The starting design was a 119-residue nanobody modelled against a bacterial DNA-binding protein of the MmcQ/YjbR family. Every effect on binding described here came from a structure prediction model, as did the structures, and none was measured in a laboratory.

Target sequence: MNINDLKNYCLNKKGVYIDFPFDDRTITFKIGSKMFALSDIKTGEEKNLKVNLKCNPELAMDLRNIYEGVIPGWHMNKKHWNSVFLNSDIPINEIFKMIDHSYELVFKSLKKSEKAKIEV

Starting nanobody: QVQLQESGGGLVQAGGSLRLSCAASGSLSNVLQLGWYRQAPGKLRELVAAIQSGGKLYYADSVKGRFTISRDNAKNTVYLQMNSLKAEDTAVYYCNAVLFDGSDLEQYWGQGTQVTVSS

Residues are numbered sequentially along each chain, not by an antibody scheme. The nanobody leaned heavily on CDR3. Its L105 and Q107 made backbone hydrogen bonds with target M35 and S33, while its D104 formed salt bridges with target K34 and K54. Binder F100 lay against target M76, N77 and W81. A second patch centred on the target loop carrying P21 and F22, where binder L32, Q33, L47 and V98 gathered around the F22 ring. Each variant was compared with the incumbent, meaning the best design up to that point.

The mutation Q33E, in CDR1, decreased predicted affinity. The glutamine had packed on target F22 and hydrogen-bonded to the backbone of target P21. With glutamate, the model could not place the nanobody reliably, so no new contacts could be read. One possible reason is that a charged group, which is costly to strip of water, fitted poorly beside this largely nonpolar patch.

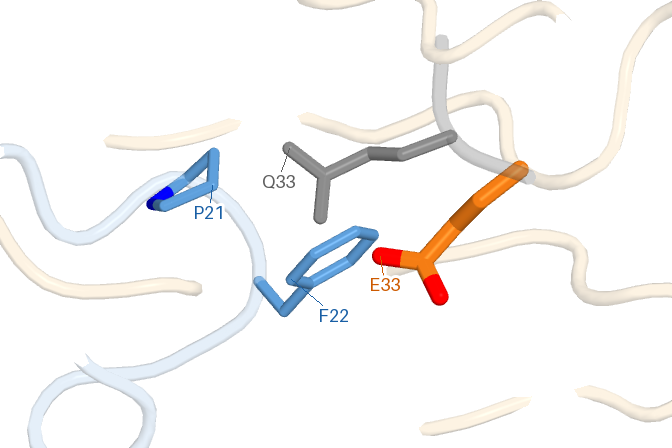
Q33E beside target P21 and F22, with the old side chain in gray, the new one in orange and target residues in blue. These views use one predicted model apiece and draw its polar contacts as dashes; some don't hold up in repeat predictions, and the text doesn't count them.

G102K, in CDR3, was predicted to be damaging. The glycine had only grazed target N77, and the lysine variant had no dependable binding mode. So slight a contact does not explain the loss, although glycine can adopt backbone angles that are unfavorable for other residues, and the loop may have needed that freedom.

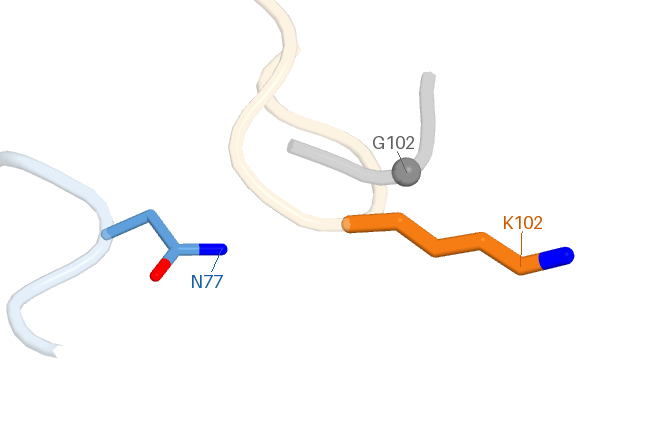
G102K near target N77, with the variant laid onto the earlier design's pose.

With Q33F, predicted affinity decreased. An aromatic ring might in principle stack against target F22, on which the glutamine had packed, but the model settled on no convincing complex. Phenylalanine is bulky and rigid, and there may have been too little room for it next to the target loop.

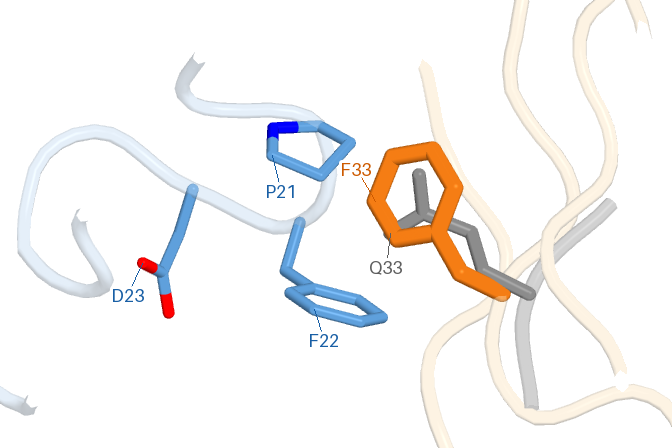
Q33F with target P21, F22 and D23.

V98L, near the base of CDR3, was predicted to be damaging. The valine had packed on target F22 and M35, linking the two patches of the interface. Leucine kept the hydrophobic character but reached farther and branched at a different carbon, and the placement of the nanobody became uncertain. Shape seemed to matter here as well as chemistry.

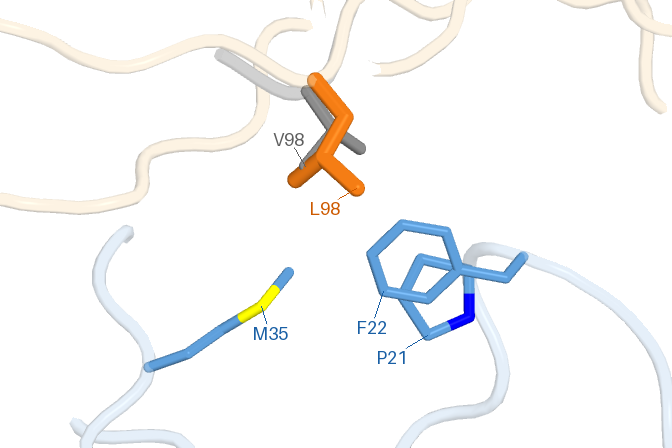
V98L among target P21, F22 and M35.

V98A also lowered predicted affinity. Alanine lacked the methyl groups with which valine could reach target F22 and M35, and again no trustworthy complex emerged. Since both a larger and a smaller side chain fared worse, valine was probably a close fit for the space.

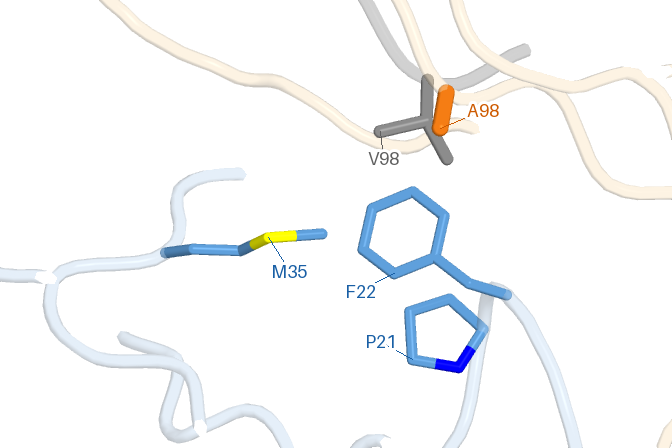
V98A with target P21, F22 and M35.

For G102I, the prediction was a decrease in affinity. In place of glycine's glancing contact with target N77 came a stiff, branched side chain, and the binding mode was left unresolved. Charged and hydrophobic replacements had now behaved alike, which pointed more toward a need for a small or flexible residue than toward a problem with charge.

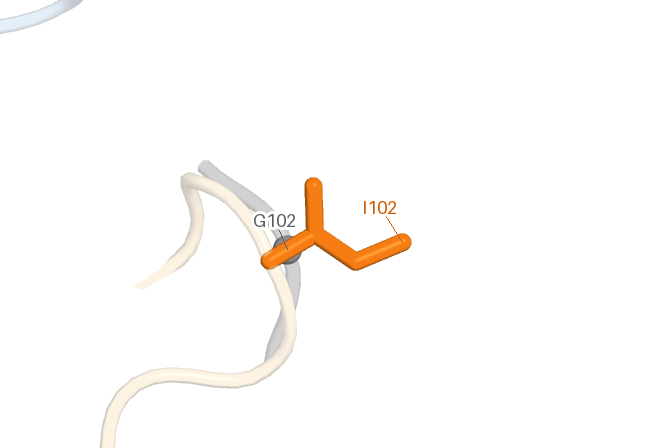
Close-up of G102I, with no target residue near enough to be drawn.

S103N, at the next position in CDR3, was predicted to be damaging. The serine had hydrogen-bonded to target K54, packed on H80 and used its backbone to bond with W81. Asparagine is also a capable hydrogen-bonding residue, yet the model could not dock this variant with confidence. Its larger amide may have crowded a spot where the loop ran close to the target.

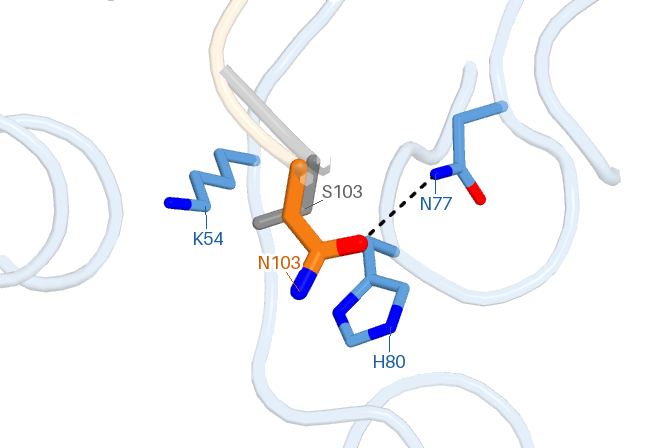
S103N with target K54, N77 and H80.

Predicted affinity fell with Q107R, toward the end of CDR3. The glutamine had made a hydrogen bond to target K30 and paired its backbone with that of target S33. The arginine variant gave no reliable arrangement. A plausible reading is that its positive charge was repelled by K30, since arginine cannot accept a hydrogen bond from lysine as glutamine can.

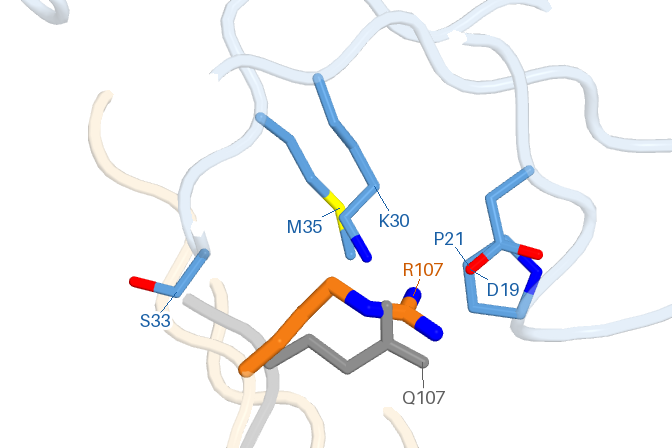
Q107R near target D19, P21, K30, S33 and M35, with the variant laid onto the earlier design's pose.

S53D, in CDR2, increased predicted affinity. The serine had made no consistent contact with the target, whereas the aspartate formed a hydrogen bond to target H75. A carboxylate reaches a little farther than a serine hydroxyl and is a good acceptor for a histidine NH, so the gain probably came from putting an idle position to use. This variant became the incumbent, and S53D was carried forward.

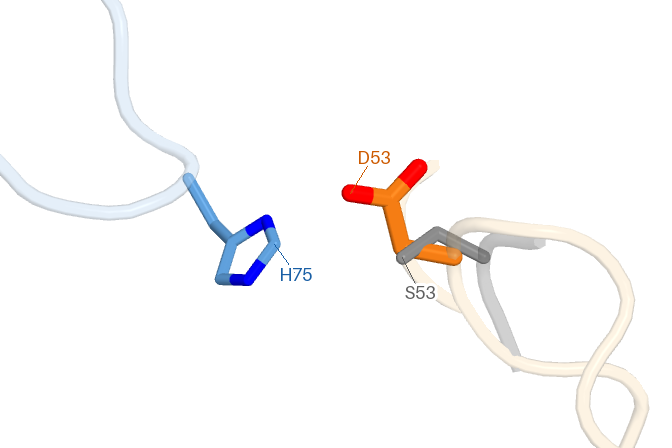
S53D next to target H75.

L32W, in CDR1, was predicted to be damaging. In the new incumbent, the leucine only brushed target F22 and H75, while the tryptophan packed on target M76 instead. That contact alone does not account for the decrease, though fitting in so large a ring may have cost more than the packing returned.

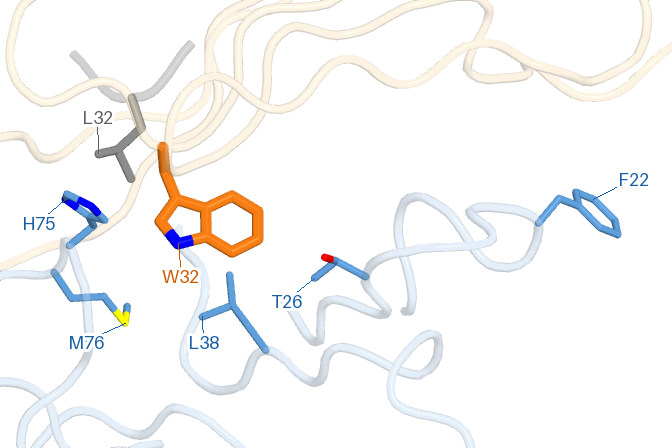
L32W with target F22, T26, L38, H75 and M76.

S103G was predicted to be tolerated, with affinity about unchanged. Glycine gave up the serine's hydrogen bond to target K54 and its packing on H80, but kept the backbone bond to W81. Together with the asparagine result, this suggested that a small size and a well-placed backbone mattered more than the hydroxyl. The incumbent stayed, with its serine.

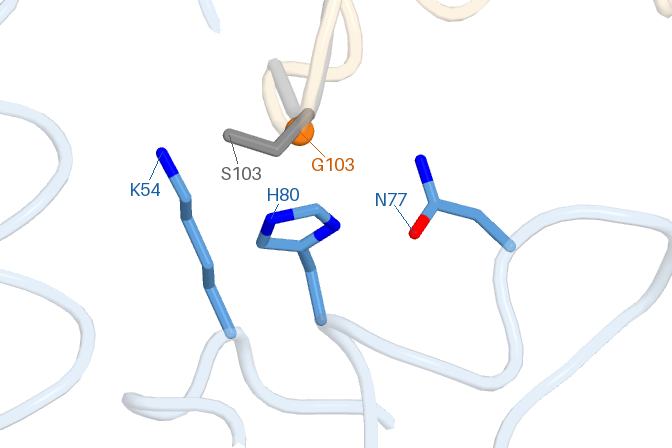
S103G beside target K54, N77 and H80.

F100K, in CDR3, reduced predicted affinity. The phenylalanine had packed on target M76, N77 and W81, but the lysine found no lasting partner. Elsewhere, binder Q107 gained packing on target M35, and binder D53 lost its hydrogen bond to target H75. A flexible, charged chain was evidently a poor substitute for a flat ring on this surface, and the ring may also have steadied the neighboring contact with H75.

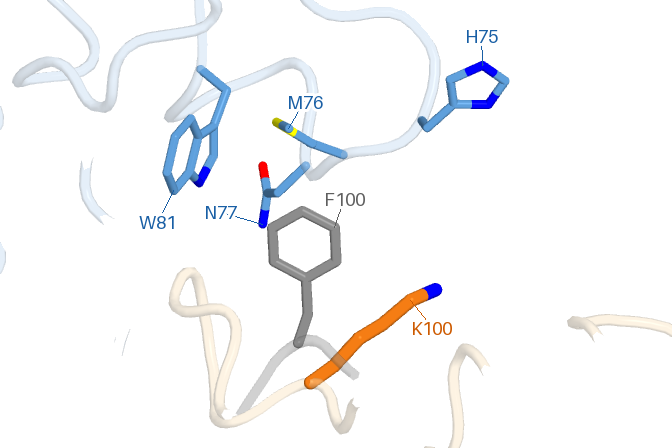
F100K with target H75, M76, N77 and W81.

Q33A produced a large increase in predicted affinity. Alanine still packed on target F22 but could not make the glutamine's hydrogen bond to the backbone of P21. The nearby framework contacts also changed. Binder Y37 gave up its own bond to the P21 backbone, and instead hydrogen-bonded to and packed on target D19, while binder L47 gained packing on P21.

The likely interpretation is that a short side chain let the target loop settle more snugly against the framework. That would also fit the results with glutamate and phenylalanine, neither of which freed any space. A residue can make a hydrogen bond and still be in the way. The incumbent now carried Q33A/S53D.

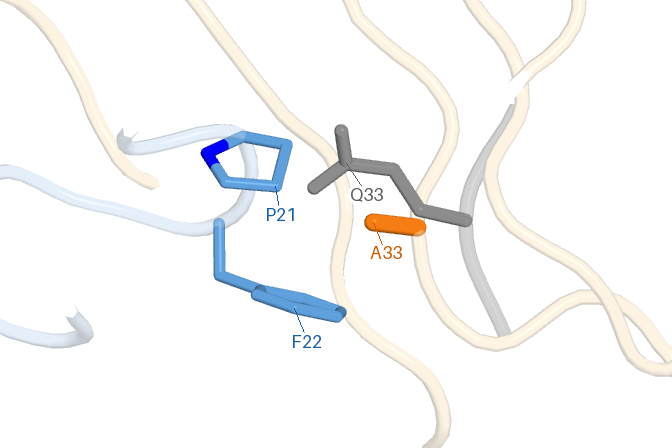
Q33A against target P21 and F22.

D104T, in CDR3, caused a large decrease in predicted affinity. The aspartate had formed salt bridges with target K34 and K54 and a hydrogen bond to S109. Threonine still packed on K34 and hydrogen-bonded to K54, but the salt bridges and the S109 bond disappeared. Binder L105 gained packing on target M76, while binder Q52 lost packing on target F22. A neutral hydroxyl apparently could not replace a negative charge between two lysines.

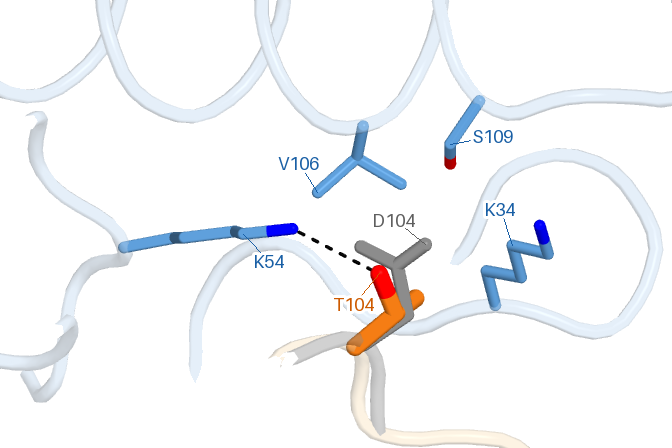
D104T among target K34, K54, V106 and S109.

L32E was predicted to be tolerated, leaving affinity much the same. In this incumbent, the leucine packed on target F22 and M76, and the glutamate retained only the F22 contact. The position may have been open enough for the carboxylate to stay in water, and the M76 contact seemed to contribute little. The mutation was not carried forward.

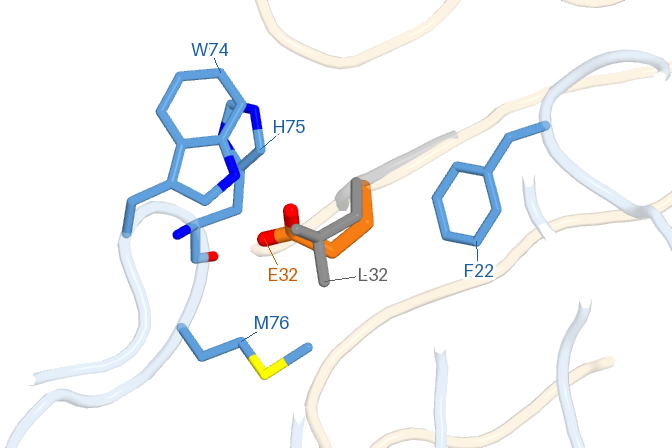
L32E with target F22, W74, H75 and M76.

With D104S, predicted affinity decreased. Like threonine, serine packed on target K34 and hydrogen-bonded to K54, but lost the salt bridges and the bond to S109. The shared loss supported the inference that the carboxylate was what counted. The contacts at this position did not explain why threonine fared worse, although its extra methyl group may have been awkward to accommodate.

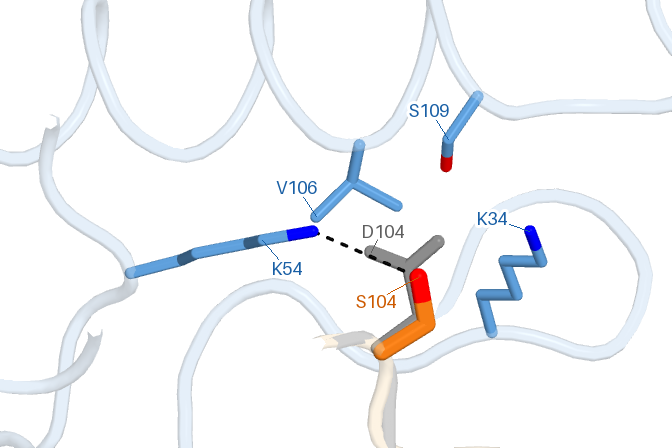
D104S with target K34, K54, V106 and S109.

The best design overall was Q33A/S53D, which had a confidently modelled interface and a far higher predicted affinity than the starting nanobody.

Final nanobody: QVQLQESGGGLVQAGGSLRLSCAASGSLSNVLALGWYRQAPGKLRELVAAIQDGGKLYYADSVKGRFTISRDNAKNTVYLQMNSLKAEDTAVYYCNAVLFDGSDLEQYWGQGTQVTVSS

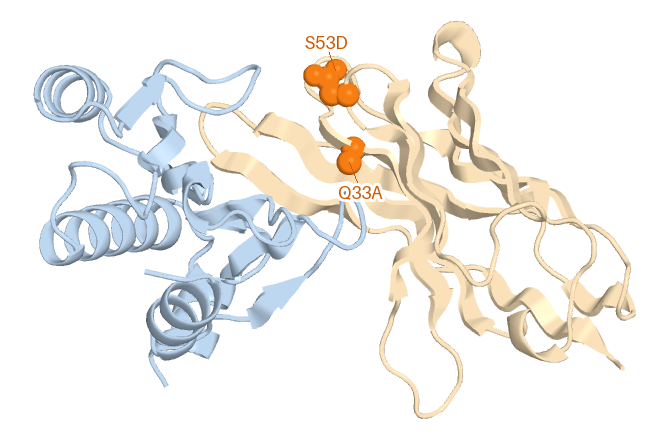
The whole final complex, with the target in pale blue, the binder in pale orange and the side chains that differ from the start as orange spheres.

For this target, the predictions favored a CDR3 that paired its backbone with target S33 and M35 and presented a few well-matched side chains. These were a negative charge at binder position 104 between target K34 and K54, an aromatic ring at 100 against target N77 and W81, valine at 98 against target F22 and M35, and glutamine rather than arginine at 107 near target K30. Small residues were preferred along the loop, with glycine at 102 and serine or glycine at 103. Binder L105 and E106 also contacted the target but were never varied.

Outside CDR3, the predictions favored alanine at binder position 33, apparently leaving room for the target's P21 and F22 loop, and aspartate at 53 to reach target H75. Position 32 accepted leucine or glutamate. They argued against extra bulk at 32, 33, 98, 102 and 103, against shrinking 98, against glutamate at 33 or a positive charge at 100 or 107, and especially against removing the carboxylate at 104.